Q: Which surface of the target, a Toprim domain-containing protein from Nitrososphaerota, does this nanobody cover?

Target: MLVTEQEIQEIKKFVLQLNSMKDSIVAVEGKRDASALKRLGFSGEVIEFHRFGGIVNFADYVSRYEKIIILFDRDRKGRYLTGKTIQLLQRRTKIDLSFKRKLTSITNGKIRFTEQLICYESYLV

Starting nanobody: QLQLVESGGGLVQAGGSMRLSCAASRNVDLLYMGWHRQAPGKQRELVAYIVNGEPYYADSVKGRFTISRDNTKNTVYLQMNSLKVEDTAVYYCAARPADGVDVYWGQGTQVTVSS

The predicted pose of the binder on its target:
């Protein structure tokens, strides 16, 4: 994967911005996604959809947070999970999709799976 | 500005052990602390780092090297066991503050592994 210096600086800023969010939880699909974010320097709370016994249990847990930042994969399953999460939480928790959009813009769409962010690891440390 | 001071390098026989230390000059909240190395004629490569209290290792050193951090001193250690000639390199400490994007580097310490 080709990585530009501008892209590297924007990813560093993305992680810094994500770390500045308060009273929020970041949601990803699985363990590898969470690991990628943490390895890039995200220090906040990350929750993995696949740790729950389905979308209802997941939604009930995250509803305790003021805001959920959704970083599911950019594929059919990830879009489905995003839509169902919004449907279940829209009156209970604020839904933030802006970080997902920022990531797509920064990477020019090269990242489809959140776990692929690990490709930036060596540039950030 | 943040300064990083490495210590512990030197000459060691293959199969031996060595411990590197790196201390930050100020007690600031650091997001990353870790080690890179550069062998003669090669690109600098990531060896190990700690972020969010979790260690990560390059495949070439996994199982042989252990990174640890003393947050009360902003000091990171690299315990290198079962050293091989290919581990010969200048080892650089690196750190990044939690509130910034800049990476700070030490001056490097030479590790030489003789057969």
């Amino acid at each position: 994967m080709l990585v530009t210096e501008q892209e590297i600086q924007e990813i560093k800023k993305f992680v810094l911005q994500l770390n500045s969010m308060k009273d929020s939880i970041v949601a990803v699909e699985g363990k590898r996604d969470a690991s990628a974010l943490k390895r890039l320097g995200f220090s906040g709370e990350v929750i993995e959809f696949h740790r729950f016994g389905g979308i209802v249990n997941f939604a009930d847990y995250v509803s305790r947070y003021e805001k959920i930042i959704i970083l599911f994969d950019r594929d059919r399953k990830g879009r489905y999970l995003t839509g169902k999460t919004i449907q279940l939480l829209q009156r209970r928790t604020k839904i933030d999709l802006s970080f997902k959009r920022k990531l797509t813009s920064i990477t020019n769409g090269k990242i489809r799976f959140t776990e692929q962010l690990i490709c930036y690891e060596s540039y950030l440390v | 500005q943040l300064q990083l001071v490495e210590s512990g390098g030197g000459l060691v026989q293959a199969g031996g052990s060595m411990r590197l230390s790196c201390a930050a000059s100020r007690n600031v909240d650091l997001l990353y602390m870790g080690w890179h190395r550069q062998a003669p004629g090669k690109q600098r490569e990531l060896v190990a780092y700690i972020v969010n209290g979790e260690p990560y290792y390059a495949d070439s050193v996994k199982g042989r090297f252990t990174i640890s951090r003393d947050n009360t001193k902003n000091t990171v250690y690299l315990q290198m066991n079962s050293l091989k000639v290919e581990d010969t390199a200048v080892y650089y400490c690196a750190a990044r503050p939690a509130d910034g994007v800049d990476v700070y580097w030490g001056q490097g310490t030479q590790v030489t592994v003789s057969s």

A: It covers the end of the target chain around E121 to V125, a helix running into a loop from K38 to S43, and K12 on another helix. All structures and binding effects here are computed, not measured. Numbering is sequential along each chain, with no antibody scheme. Each mutant is ranked against the template, the best design so far.

Q: Binder Y49, in CDR2, hydrogen-bonds to target R39 and E121 and rests against E121 and V125. True or false: Y49D strengthens binding.

A: False; predicted binding gets weaker. The mutant cannot be placed reliably. Aspartate probably loses the ring's packing while bringing negative charge near target E121.

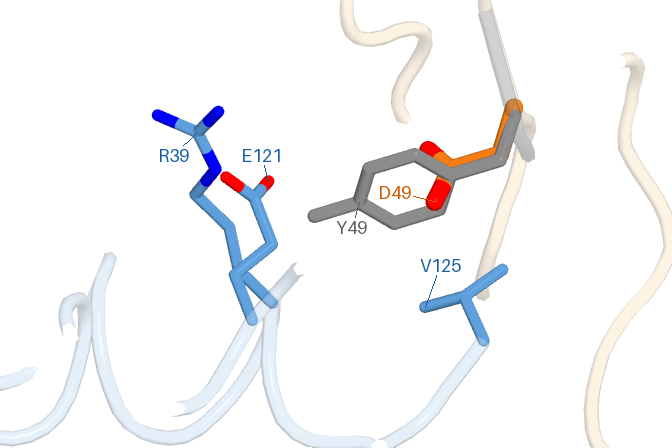
Y49D laid onto the template's pose, with the old side chain gray, the new one orange, and target R39, E121 and V125 blue. Here and below, any dashes link polar atoms that lie close in one sampled model; the text follows the consensus of the predictions, so the two can differ.

Q: In CDR1, Y32 hydrogen-bonds to the target backbone at R39, L40 and G41 and touches L40 and V125. What's the verdict on Y32I?

A: Favourable: predicted binding improves, and this becomes the template. I32 keeps only the V125 contact. A compact hydrophobic group may fit better here, though the contacts alone don't explain the gain.

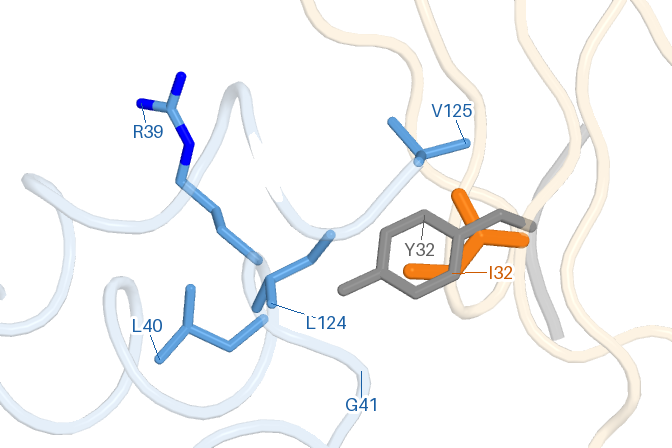
Y32I with target R39, L40, G41, L124 and V125.

Q: How would binding shift if I32, lying against target V125, took on I32V?

A: It is not expected to shift, so I32 stays. Valine also reaches V125, suggesting that isoleucine's extra carbon adds little.

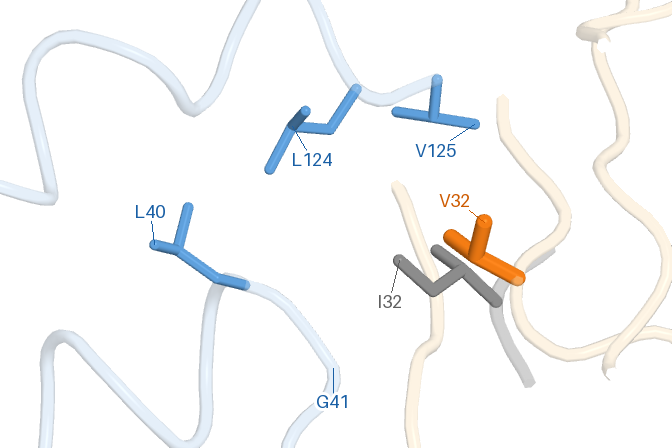
I32V with target L40, G41, L124 and V125.

Q: R96, in CDR3, lies along target K12 and hydrogen-bonds to the backbone of L40 and L124. True or false: R96Y strengthens binding.

A: False; modelled binding gets much weaker. No dependable pose emerges. A rigid ring probably cannot reproduce arginine's reach and its bonds to the backbone.

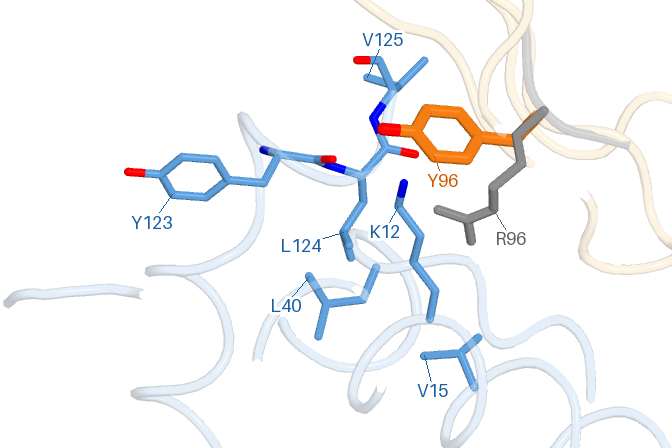
R96Y laid onto the template's pose, with target K12, L40, L124 and V125.

Q: What's the verdict on R96W, replacing that same arginine between target K12, L40 and L124?

A: Unfavourable, with far weaker predicted binding. Its placement is also uncertain, but tryptophan may be too bulky and poorly shaped to replace those bonds.

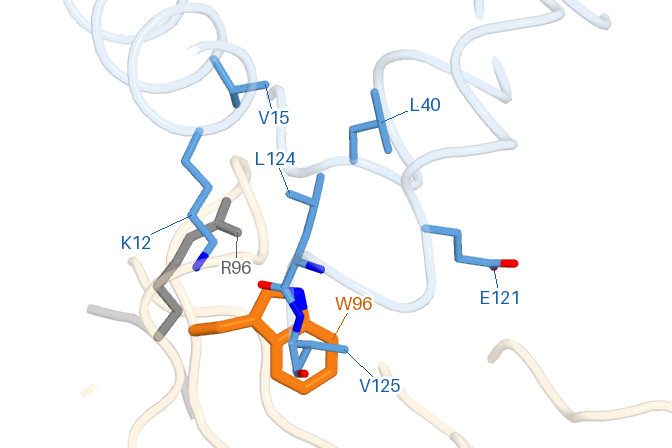
R96W laid onto the template's pose, with target K12, L40, L124 and V125.

Q: V103, in CDR3, touches target V125. How would binding shift with V103N?

A: It is predicted to strengthen, and N103 joins the template. The asparagine only grazes target K12, Y123, L124 and V125. A polar group may suit this spot near lysine and backbone atoms, but such light contacts don't establish why.

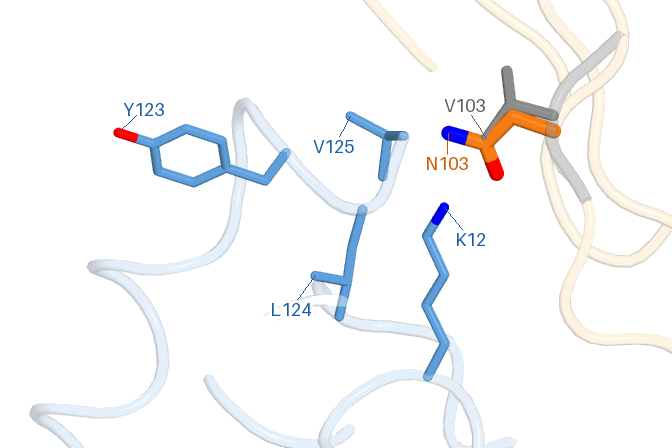
V103N with target K12, Y123, L124 and V125.

Q: Nearby, binder V101 leans on target K12 and K13. True or false: V101I strengthens binding.

A: False; computed binding is essentially unchanged, and V101 stays. Isoleucine touches both lysines and bonds to K12 through its own backbone. Valine makes that bond in the starting design, so the larger side chain seems to offer little new.

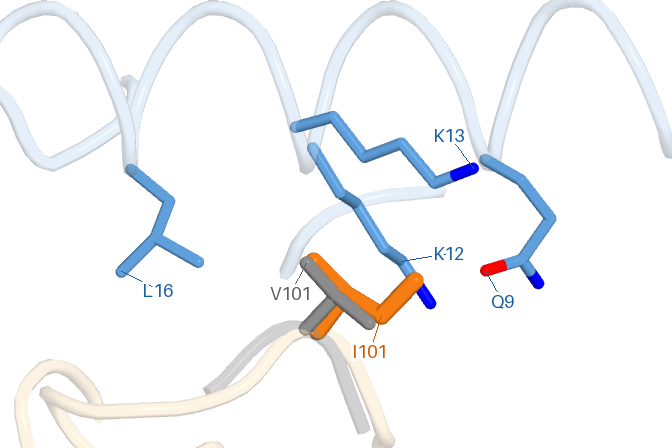
V101I with target Q9, K12, K13 and L16.

Q: Y56, in CDR2, sits against target R39. What's the verdict on Y56E?

A: Unfavourable, with weaker predicted binding. The binder adopts a different pose, with E56 against target K31. The ring's broad contact with R39 may help hold the original arrangement in a way that an opposite charge does not.

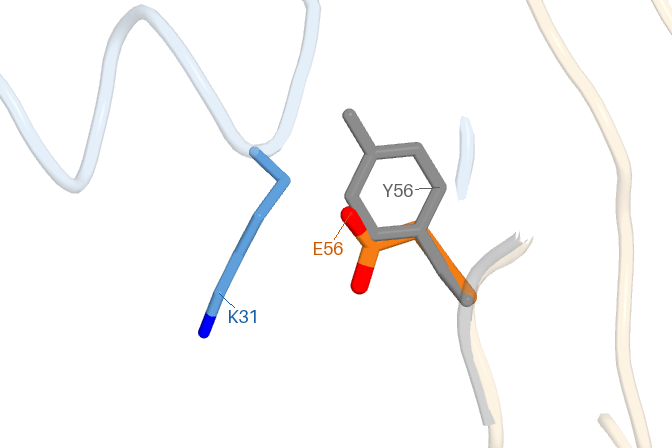
Y56E with target K31, the old binder laid onto the mutant's pose.

Q: Back at binder I32 and its contact with target V125, how would binding shift with I32L?

A: It is expected to weaken. Leucine still meets V125, and binder N103 gains a bond to the target's L124 backbone, but hydrogen bonds from Y49 to target R39 and from R96 to target L40 disappear. Isoleucine and valine both branch next to the backbone, a shape that may fit better.

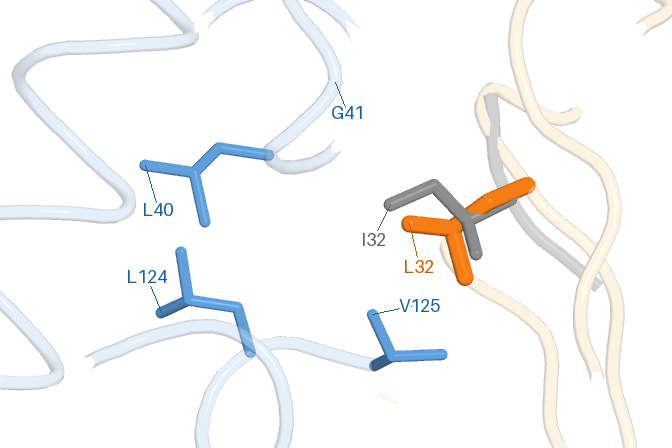
I32L with target L40, G41, L124 and V125.

Q: Binder Y49 still bonds to target R39 and E121 and touches V125. True or false: Y49K strengthens binding.

A: False; predicted binding is about the same, so Y49 stays. Lysine forms a salt bridge with E121 and bonds to the backbone of R39 and V125. Binder H36, V51 and N52 lose contacts, which may cancel the benefit.

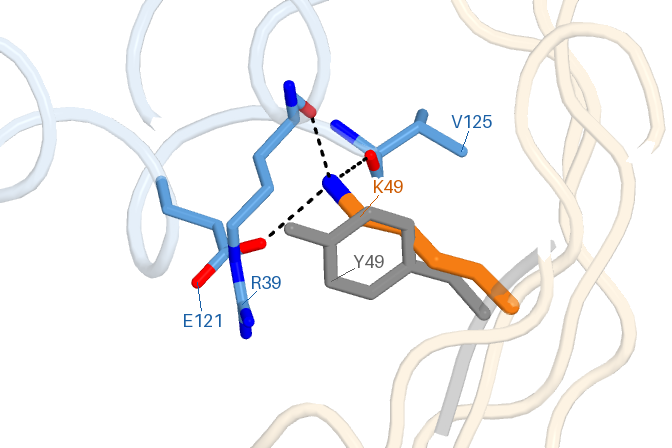
Y49K with target R39, E121 and V125.

Q: N52, in CDR2, bonds to the target's F42 backbone and touches S43. What's the verdict on N52G?

A: Neutral. Modelled binding is unchanged, and N52 stays. Glycine makes no lasting contact, and the binder loses some hold on target R39 and G41. Binder I32 and Y49 now reach target L124, perhaps compensating.

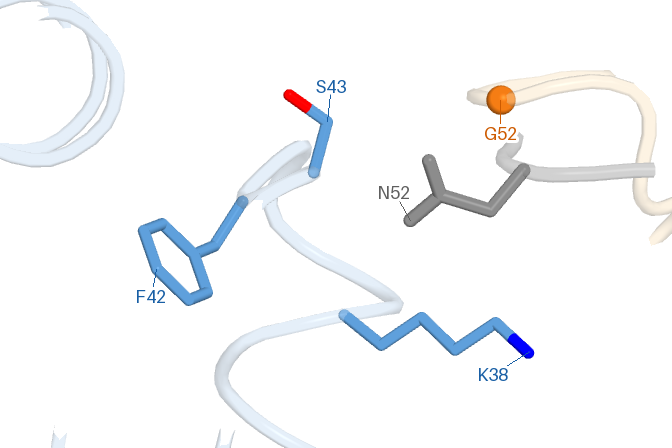
N52G with target K38, F42 and S43.

Q: How would binding shift with Y49W, replacing the tyrosine bonded to target R39 and E121?

A: It is predicted to weaken. Tryptophan lies against target E121 and V125 but makes none of tyrosine's hydrogen bonds, while binder L46, V51 and R96 lose contacts. Given the lysine result, polar bonding seems more important here than a ring alone.

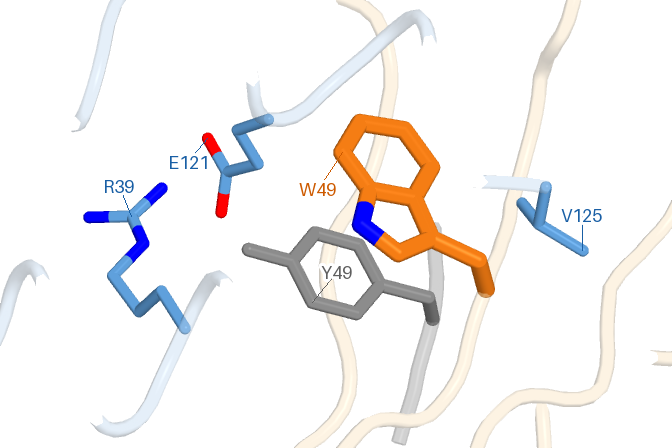
Y49W with target R39, E121 and V125.

Q: True or false: N52L strengthens binding, replacing the asparagine that meets target F42 and S43.

A: False; computed binding gets weaker. Leucine touches S43 without the F42 bond, and binder Y49 and R96 lose bonds to the target backbone. Since glycine is tolerated, the likely problem is nonpolar bulk against the loop.

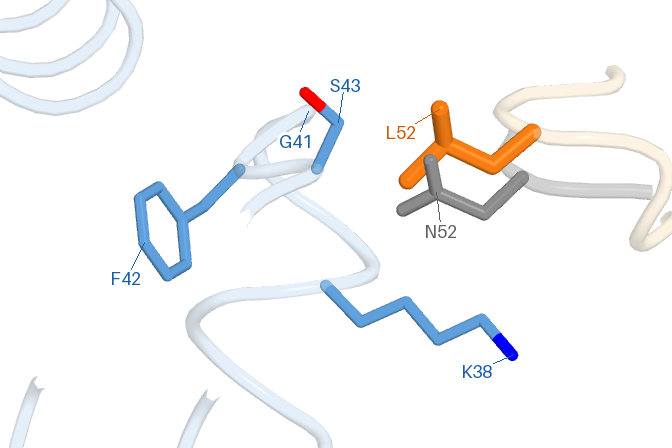
N52L with target K38, G41, F42 and S43.

Q: A98, in CDR3, only brushes target L16. What's the verdict on A98R?

A: Favourable: predicted binding improves, and R98 enters the template. Arginine likewise just brushes L16. Binder I32 and Y49 gain contact with target L124 and N52 bonds to the target's G41 backbone, while some other contacts with R39 and G41 vanish. The benefit may be indirect, as R98's own contacts don't explain it.

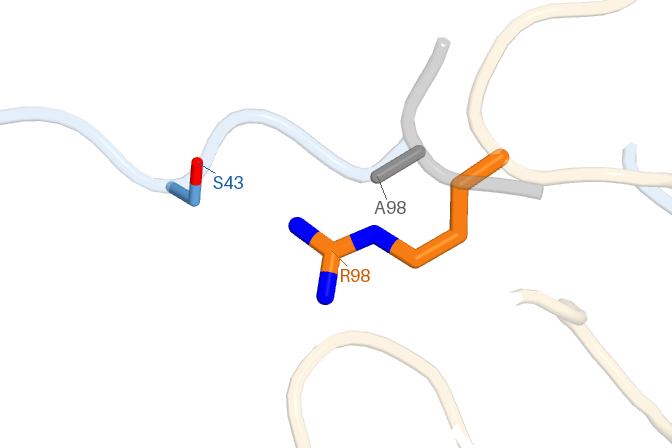
A98R with target S43.

Q: Binder R96 now bonds to the target's L124 backbone and lies against K12, close to its like charge. How would binding shift with R96N?

A: It is expected to weaken greatly. Asparagine keeps the L124 bond but leaves K12, and packing around target L124 and V125 rearranges. Arginine's long, flexible chain apparently matters more than relief from charge repulsion.

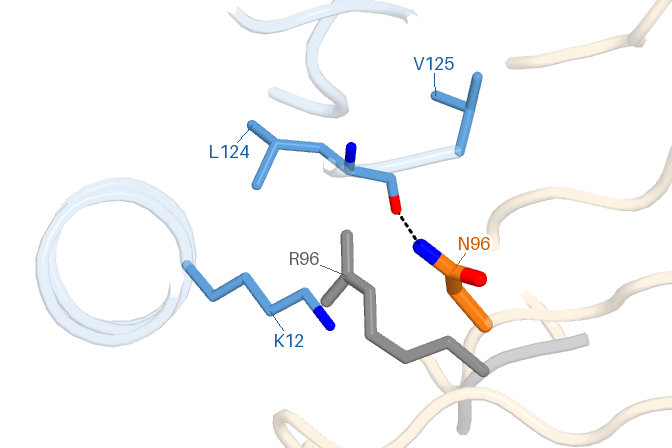
R96N with target K12, L124 and V125.

Q: Binder R98 makes only glancing contact with target L16. True or false: R98K strengthens binding.

A: False; predicted binding is essentially unchanged, and R98 stays. Lysine also skims L16, while binder V101 loses contact with target K13. Either long, positive side chain seems to serve.

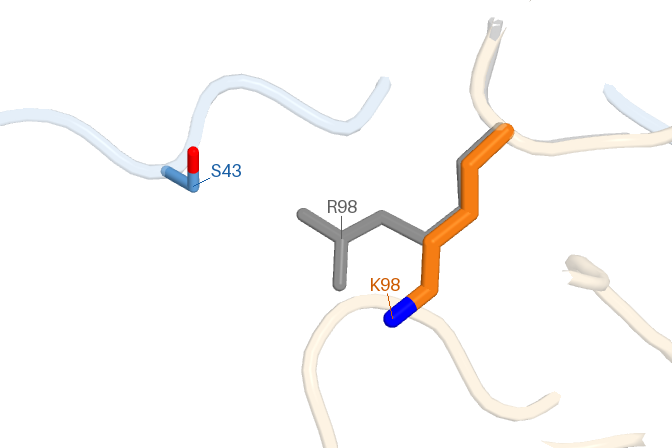
R98K with target S43.

Q: In this template, N52 bonds to the target's G41 backbone and touches S43. What's the verdict on N52L here?

A: Unfavourable, with far weaker modelled binding. Leucine keeps S43 but lacks the G41 bond, and binder Y49 loses target L124. Nonpolar bulk again seems ill suited to the loop, though the contacts don't explain the larger penalty.

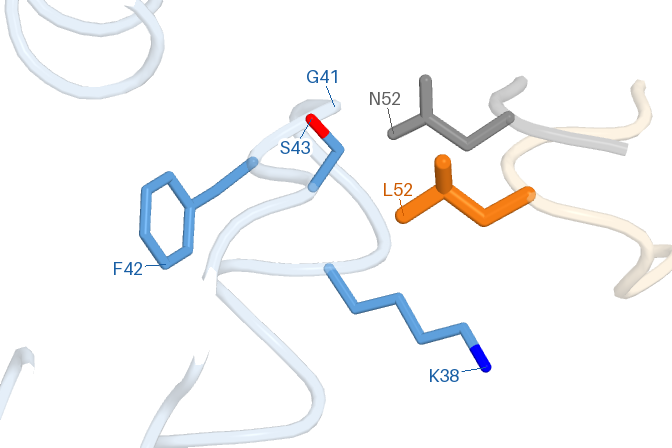
N52L in the R98 template, with target K38, G41, F42 and S43.

Q: Which design ranks highest overall?

A: The Y32I/A98R/V103N mutant, whose predicted binding is far better than the start's.

Its sequence: QLQLVESGGGLVQAGGSMRLSCAASRNVDLLIMGWHRQAPGKQRELVAYIVNGEPYYADSVKGRFTISRDNTKNTVYLQMNSLKVEDTAVYYCAARPRDGVDNYWGQGTQVTVSS

Its interface is modelled with confidence. In this design, binder N103 hydrogen-bonds to target K12 and the Y123 backbone and touches V125.

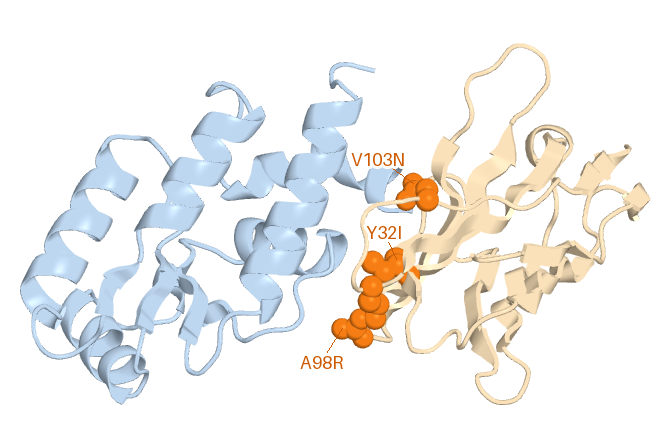
The whole complex, with the target pale blue, the binder pale orange and the Y32I/A98R/V103N side chains as orange spheres.

Q: What does this target want from a binder?

A: The predictions favour packing around target L124 and V125, supplied by binder I32, H36, Y49, A94 and N103, together with hydrogen bonds to the nearby target backbone. On the binder, they favour arginine at 96, where every replacement tried fares far worse, and isoleucine or valine at 32. Position 49 suits tyrosine or lysine, which can bond to both target R39 and E121. Position 52 takes asparagine or glycine, 98 arginine or lysine, and 101 valine or isoleucine, while 103 prefers asparagine to valine and 56 prefers its tyrosine against target R39.

They disfavour tyrosine, tryptophan or asparagine at 96, tyrosine or leucine at 32, aspartate or tryptophan at 49, leucine at 52 and glutamate at 56.